The target was a DUF424 domain-containing protein from Nitrososphaerota.

Target sequence: MFSARSSVYDGNRMLNICDLRMLGSEVAEGELVMRISESCYGGQRVGEEEAAGLLEGSSIINMAGRECVELSIRLGIGSRDAVRHIDGVPFLLVFKA

Starting minibinder: MTLKEFLEILKKESGVDFDVDELAEEFKELLSEDEEEENKILKVVSKKDGKTYYVIVFKSEDIVILGLASEDGKKSLPIQVPFEDLKLDN

Predicted starting complex, target first:
């Protein structure tokens, strides 16, 4: 299960998506603090099939959590080389040109 | 923290050699609107390697995400700051 929030600015569809179990969490490494906040990632609760459709249909994708990042990689949308781990939690930002 | 200071962190952490002052002026223009949520994208070319990168600003009520992603999909660096800590003077 995932939490997904979509928005559109200047013709770009942005998806903020996280593993539902990570919503509300905060992770930190050194001076980097990442908040998996309701205001950023809070939205519709979706299963894997709907999440895949949102990933395919979005031009900017901000991901937090192992399951959504791995799903994006399986779909060929995210690259494992671009994943950033912070306190063991993977984050990935994708911009489709 | 100012937008320029935030962009200096992004430059340092990403290793991408973009012009911070130039990018800050472009983002000041884009962020001058009083919107609750904003998503802005700028295309930059690194002086060091000549490669193209996208700098993405997403603003919500309580955080600002300033992220960098490479065109080839091999680099990604999201950085957050609490919105209360970022001065976005218009």
């Amino acid at each position: 299960m995932f939490s997904a929030r979509s928005s559109v600015y200047d013709g770009n569809r942005m998806l903020n998506i996280c593993d539902l179990r990570m919503l509300g969490s905060e992770v930190a490494e050194g001076e980097l603090v990442m908040r998996i906040s309701e205001s950023c990632y809070g939205g519709q609760r979706v299963g894997e099939e709907e999440a895949a459709g949102l990933l395919e249909g979005s031009s900017i994708i901000n991901m937090a959590g192992r399951e959504c990042v791995e799903l994006s990689i399986r779909l060929g949308i995210g690259s494992r080389d671009a994943v950033r781990h912070i306190d063991g939690v993977p984050f990935l930002l994708v911009f489709k040109a | 923290m100012t937008l320029k200071e935030f962009l200096e962190i992004l430059k340092k952490e990403s290793g991408v050699d973009f012009d911070v002052d130039e990018l800050a002026e472009e983002f000041k223009e884009l962020l001058s609107e009083d919107e609750e949520e904003e998503n802005k994208i700028l295309k930059v070319v690194s002086k060091k390697d000549g490669k193209t990168y996208y700098v993405i600003v997403f603003k919500s009520e309580d955080i600002v995400i300033l992220g960098l992603a490479s065109e080839d999909g091999k680099k990604s660096l999201p950085i957050q700051v609490p919105f209360e800590d970022l001065k976005l003077d218009n």

All structures and outcomes described here were computed predictions, and none came from an experiment.

## Mutant 1: E37L/Y54W

E37L/Y54W was predicted to leave binding about the same, so the starting design remained the incumbent. The binder's loop residue Glu37 had made a salt bridge with target Arg5 and a hydrogen bond to target Tyr9, whereas leucine found no steady partner. On binder strand 2, Trp54 lay against target Phe95 just as tyrosine had. The polar contacts of Glu37 may have been dispensable, unless the larger ring made up for their loss.

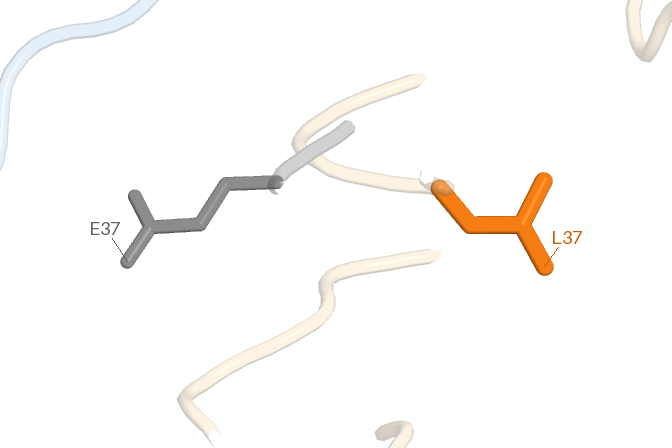
E37L, with the old side chain gray and the new one orange; target residues, blue in the close-ups, were too distant to be drawn here. Each close-up shows one of several predicted models, with close polar atoms joined by dashes; some don't hold up in repeat predictions, and the text doesn't count them.

## Mutant 2: F58L/I65Y

Combining F58L with I65Y was expected to neither help nor hurt, and the pair was not kept. On binder strand 2, Phe58 had touched target Met14 and Cys40, but the smaller leucine reached only Met14. On strand 3, Ile65 had merely grazed target Cys40 and Asn62, while Tyr65 rested on Asn62 and hydrogen-bonded to it. A loss and a gain could have cancelled, or both could have been minor.

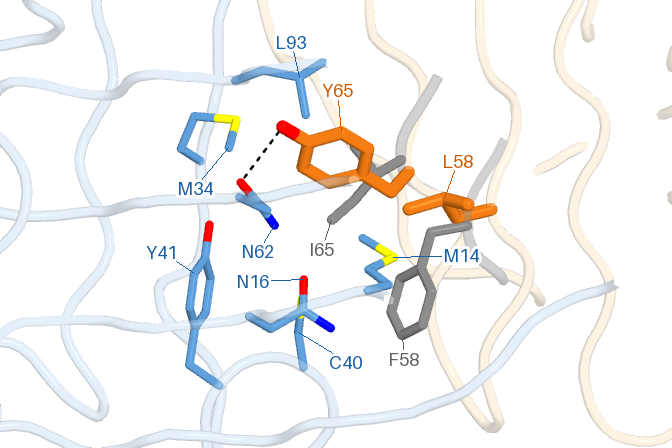
F58L/I65Y among target residues including Met14, Cys40 and Asn62.

## Mutant 3: Q80S

Q80S was predicted to boost binding greatly, and this mutant became the incumbent. Gln80, on binder strand 4, had touched target Met34 and hydrogen-bonded to the backbone of target Arg35. Serine kept those interactions, settled against Arg35 and added a backbone-to-backbone hydrogen bond with target Val33. The shorter side chain probably let the main chains approach closely enough to pair as neighboring strands do in a sheet.

Elsewhere, binder Ile63 met target Arg35 and binder Ala69 met target Phe95, although binder Ile56 lost target Leu93.

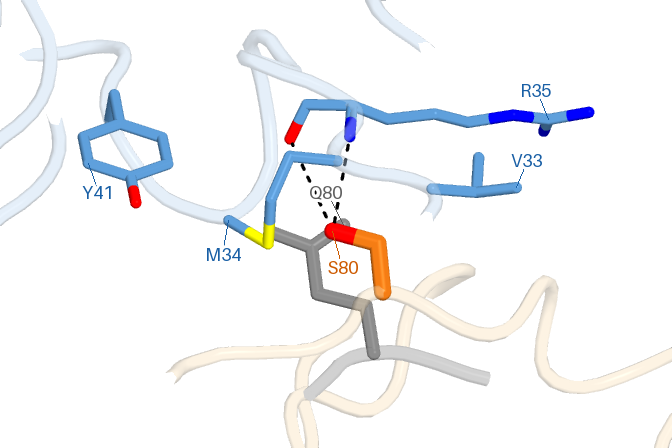
Q80S with target Val33, Met34, Arg35 and Tyr41.

## Mutant 4: N39L

Added on top of Q80S, N39L was expected to help and was carried forward. Asn39, on binder strand 1, had leaned on target Tyr9 alone, while leucine reached target Met14 as well. Leucine is close to asparagine in size but has no amide to strip of water, which likely suited a site formed by an aromatic ring and a methionine. Binder Ile56 also recovered target Leu93, and binder Ser76 gained a main-chain hydrogen bond with target Ala82.

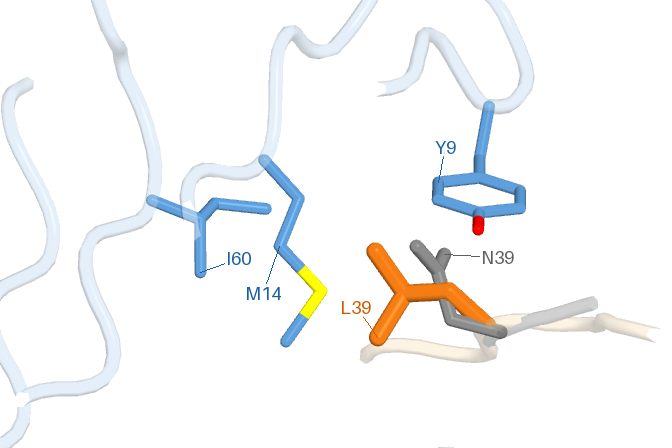
N39L with target Tyr9, Met14 and Ile60.

## Mutant 5: S76E

S76E was predicted to diminish binding sharply, so the incumbent stood. Ser76, on binder strand 4, had paired its main chain with target Ala82 and hydrogen-bonded to the backbones of Ala82 and target Leu93. Glutamate still touched both residues but gave up those bonds, bonding to the backbone of target Val94 instead. The salt bridge from binder Lys12 to target Glu31 also disappeared. A long, charged side chain probably fitted poorly where the backbones ran so close together.

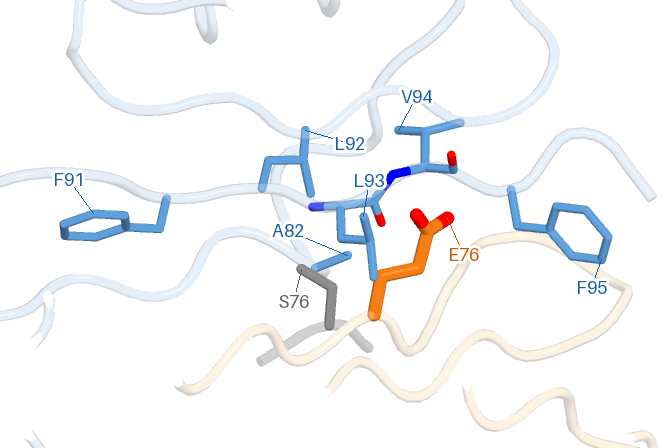
S76E among target residues including Ala82, Leu93 and Val94.

## Mutant 6: I63V

The substitution I63V was expected to hurt and was dropped. Ile63, on binder strand 3, had spanned target Arg35 and Ser37, and valine, one carbon smaller, retained only Arg35. Binder Ile79 also lost target Leu32, though binder Ile65 picked up target Cys40. In this background, looser packing along that stretch of the target may have been the cost.

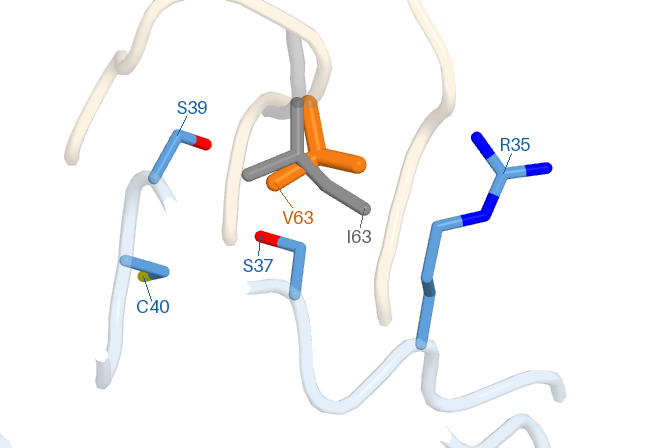
I63V with target Arg35, Ser37, Ser39 and Cys40.

## Mutant 7: I79M

I79M was predicted to diminish binding, and isoleucine stayed. At this position on binder strand 4, either side chain lay against target Leu32, and the only other change was a new contact between binder Ile65 and target Cys40. The contacts did not explain the result. One possibility was that β-branched isoleucine held the strand in shape better than flexible methionine.

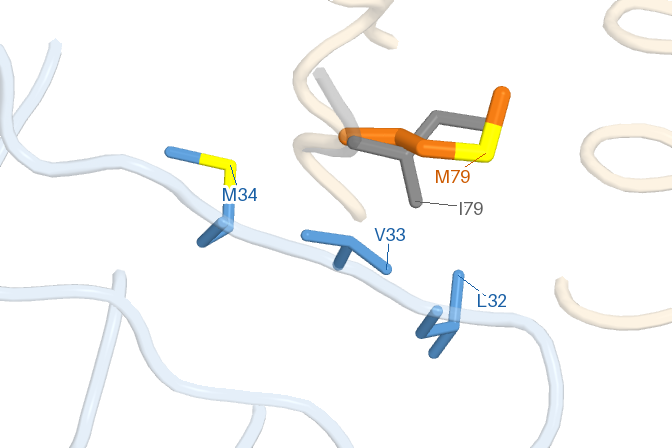
I79M with target Leu32, Val33 and Met34.

## Mutant 8: P82Q

Predicted binding hardly moved with P82Q, which was not adopted. Pro82, on binder strand 4, had only brushed target Arg35, whereas glutamine lay against it and formed a hydrogen bond. Such a bond between flexible polar side chains competes with water, so it may have added little.

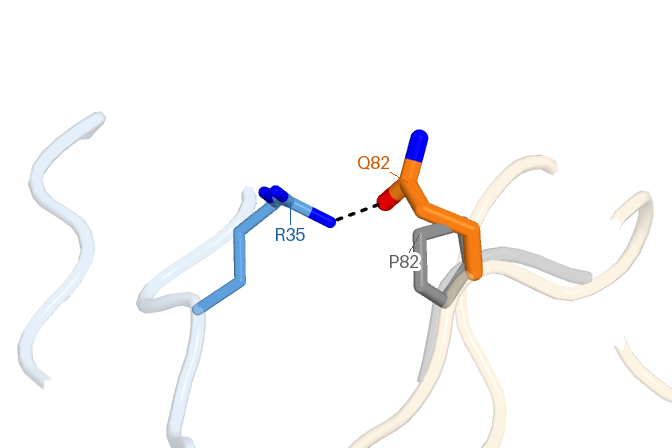
P82Q with target Arg35.

## Mutant 9: E38I/L68P

E38I/L68P was expected to hurt severely and was discarded. Binder Glu38, on strand 1, had made only glancing contact with target Tyr9, as had binder Leu68, on strand 3, with target Leu93. The mutant could not be placed reliably on the target, leaving no new contacts to interpret. Proline lacks the backbone NH used in strand pairing, so damage to the binder's sheet was a plausible cause, although neither substitution was tested alone.

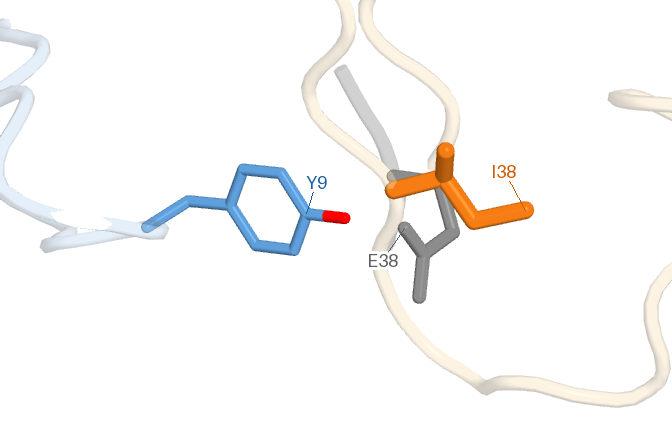
E38I with target Tyr9.

## Mutant 10: I41V

I41V made no appreciable difference to predicted binding, and the incumbent was retained. Ile41, on binder strand 1, had touched target Ile60 and Phe95. Valine kept Phe95 alone, while binder Ile63 gained target Cys40. The reach to Ile60 seemed dispensable, at least with a branched hydrophobic residue still covering Phe95.

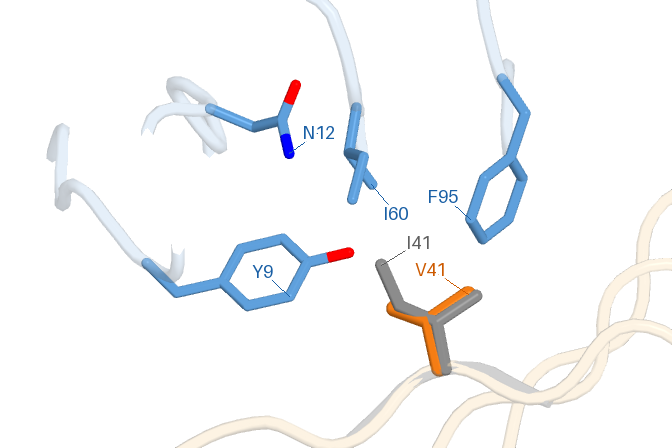
I41V with target Tyr9, Asn12, Ile60 and Phe95.

## Mutant 11: A69L

With A69L, binding was expected to stay roughly level, so alanine remained. Ala69, on binder strand 3, had sat against target Leu93 and Phe95, and leucine extended to target Val94 too. Binder Tyr54 gained target Ala97 and binder Pro78 gained Leu93, but binder Ile56 lost both Leu93 and Phe95. The added bulk appeared to redistribute packing over this hydrophobic patch without improving it.

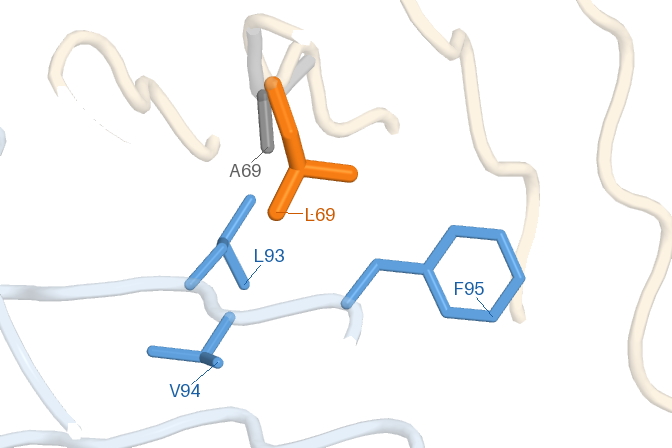
A69L with target Leu93, Val94 and Phe95.

## Mutant 12: E38V/L39N

Together, E38V/L39N were predicted to diminish binding, and neither was kept. On binder strand 1, Val38 had no lasting target contact, where glutamate had skimmed target Tyr9. Asn39 touched Tyr9 and bonded to it through its own backbone but no longer reached target Met14, and binder Ile56 again lost target Leu93. This largely undid the contact changes of mutant 4, making the loss of Leu39 the likelier cause, though Val38 could have contributed.

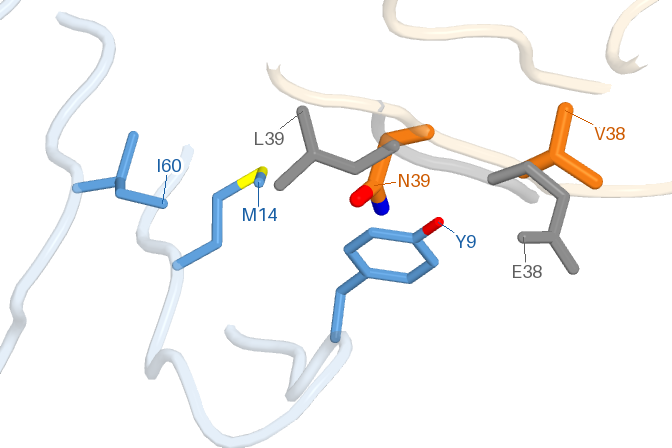
E38V/L39N with target Tyr9, Met14 and Ile60.

## Mutant 13: E38K/F58Y

E38K/F58Y was predicted to boost binding, and both substitutions joined Q80S and N39L in the incumbent. Binder Lys38 was as marginal a neighbor of target Tyr9 as glutamate had been. Binder Tyr58 kept the contacts phenylalanine had made with target Met14 and Cys40, lost the one with Tyr9 and showed no new hydrogen bond to the target.

Nothing in these contacts accounted for the gain. The charge reversal might have acted through longer-range electrostatics or the binder's own fold, but this mutant could not separate the two substitutions.

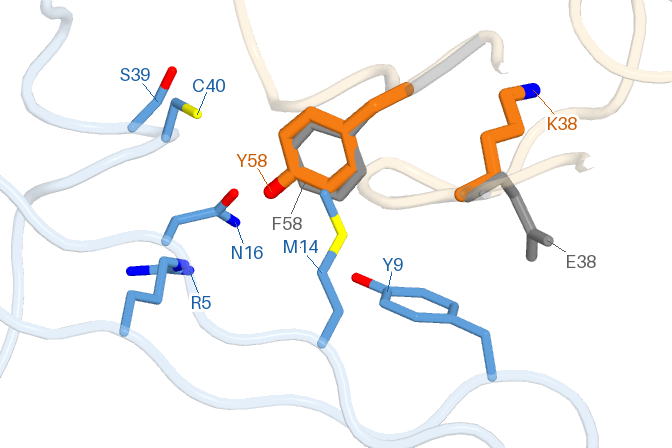
E38K/F58Y among target residues including Tyr9, Met14 and Cys40.

## Mutant 14: I63V

Tried on the new incumbent, I63V was expected to have little effect and was not carried forward. Here binder Ile63 had touched only target Arg35, while valine touched target Ser37 too, and binder Pro82 gained Arg35. In mutant 6, the same substitution had cost contacts with target Ser37 and Leu32. Its effect therefore seemed to depend on how the surrounding interface sat.

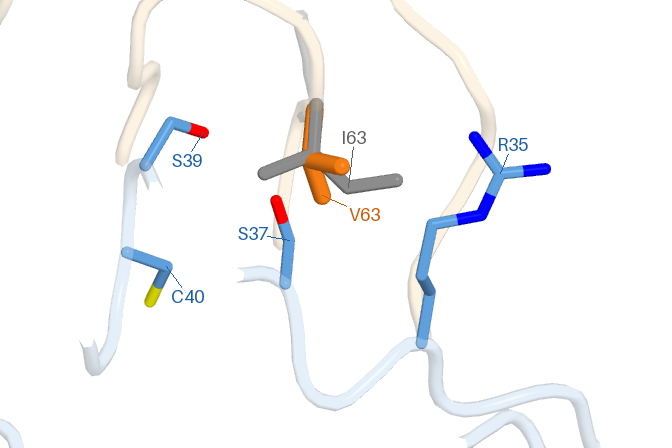
I63V beside target Arg35, Ser37, Ser39 and Cys40.

## Mutant 15: K12I/D62P

The pair K12I/D62P was predicted to diminish binding greatly, and the incumbent held. On binder helix 1, Lys12 had formed a salt bridge with target Glu31, while isoleucine made no consistent contact. Binder loop residue Asp62 had hydrogen-bonded to target Ser39, which proline scarcely reached.

Binder Glu13 also lost its backbone hydrogen bond to target Arg84, and binder Ile56 lost target Phe95, although binder Ser60 gained a bond to the backbone of Ser39. The missing polar contacts, a loop stiffened by proline, or both could have been responsible.

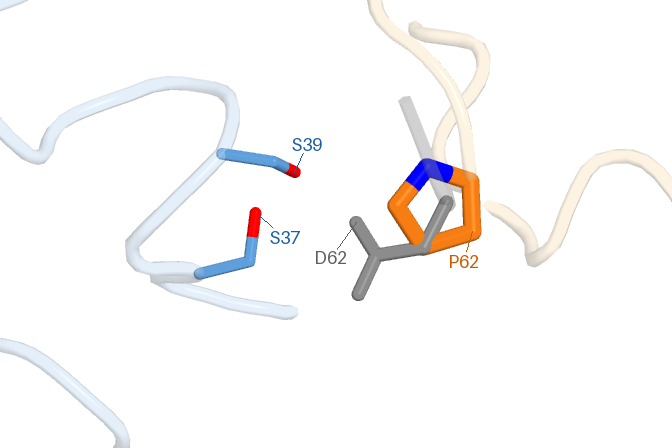
D62P with target Ser37 and Ser39.

## Mutant 16: Y58F

The reversion Y58F left predicted binding essentially unchanged, so tyrosine stayed. Binder Phe58 kept target Met14 and Cys40 and regained target Tyr9. The hydroxyl thus appeared unnecessary, which pointed to Lys38, still present here, as the likelier source of the gain in mutant 13.

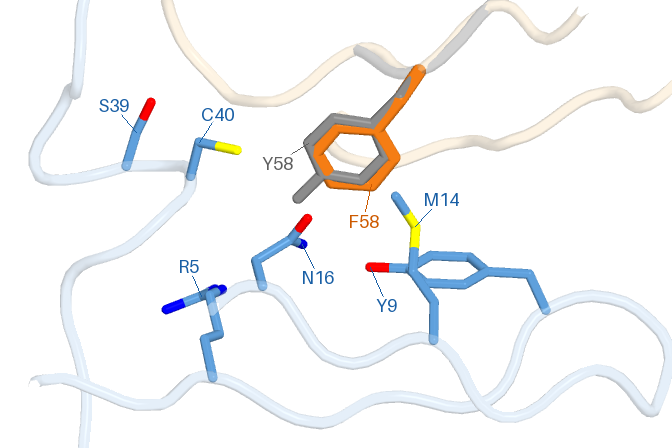
Y58F among target residues including Tyr9, Met14 and Cys40.

## What the predictions favored

The best design overall was mutant 13, which carried E38K/N39L/F58Y/Q80S and was predicted to bind far better than the starting minibinder.

Its sequence: MTLKEFLEILKKESGVDFDVDELAEEFKELLSEDEEEKLKILKVVSKKDGKTYYVIVYKSEDIVILGLASEDGKKSLPISVPFEDLKLDN

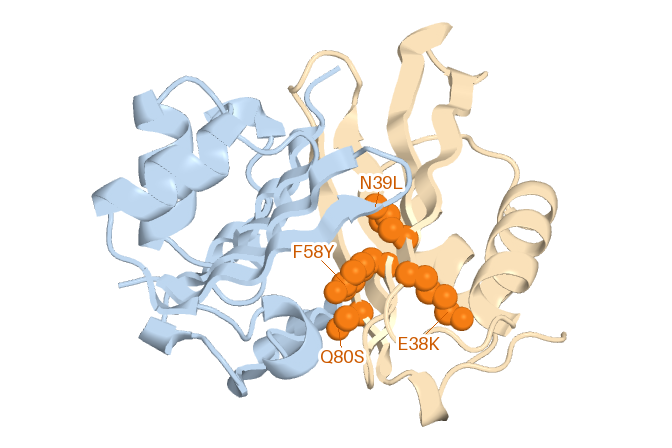
The whole final complex, with the target pale blue, the binder pale orange and the side chains of E38K/N39L/F58Y/Q80S as orange spheres.

Above all, the predictions favored serine at binder positions 76 and 80, where a small polar side chain seemed to let strand 4 pair with the target backbone at Ala82 and Val33. Between them, binder Leu77, Pro78 and Ile79 covered target Leu32 and Met34, with isoleucine preferred to methionine at 79.

They also favored hydrophobic cover for the target's strands, most clearly leucine at binder position 39 against target Tyr9 and Met14. Either phenylalanine or tyrosine served at binder position 58, while binder Ile41, Tyr54, Ile56 and Ala69 shared the patch formed by target Ile60, Leu93 and Phe95, which tolerated changes in size. Lysine at binder position 38 was probably useful, for reasons the contacts left open, and isoleucine was the safer choice at 63. The best design also kept the polar links from binder Lys12 to target Glu31 and from binder Asp62 to target Ser39.

In the binder, the predictions argued against glutamate at 76, glutamine at 80 and asparagine at 39. Both mutants that introduced proline, at 62 or 68, fared very poorly, although each carried a second substitution. Extra hydrogen bonds from Tyr65 or Gln82 came with no predicted gain in the mutants that made them.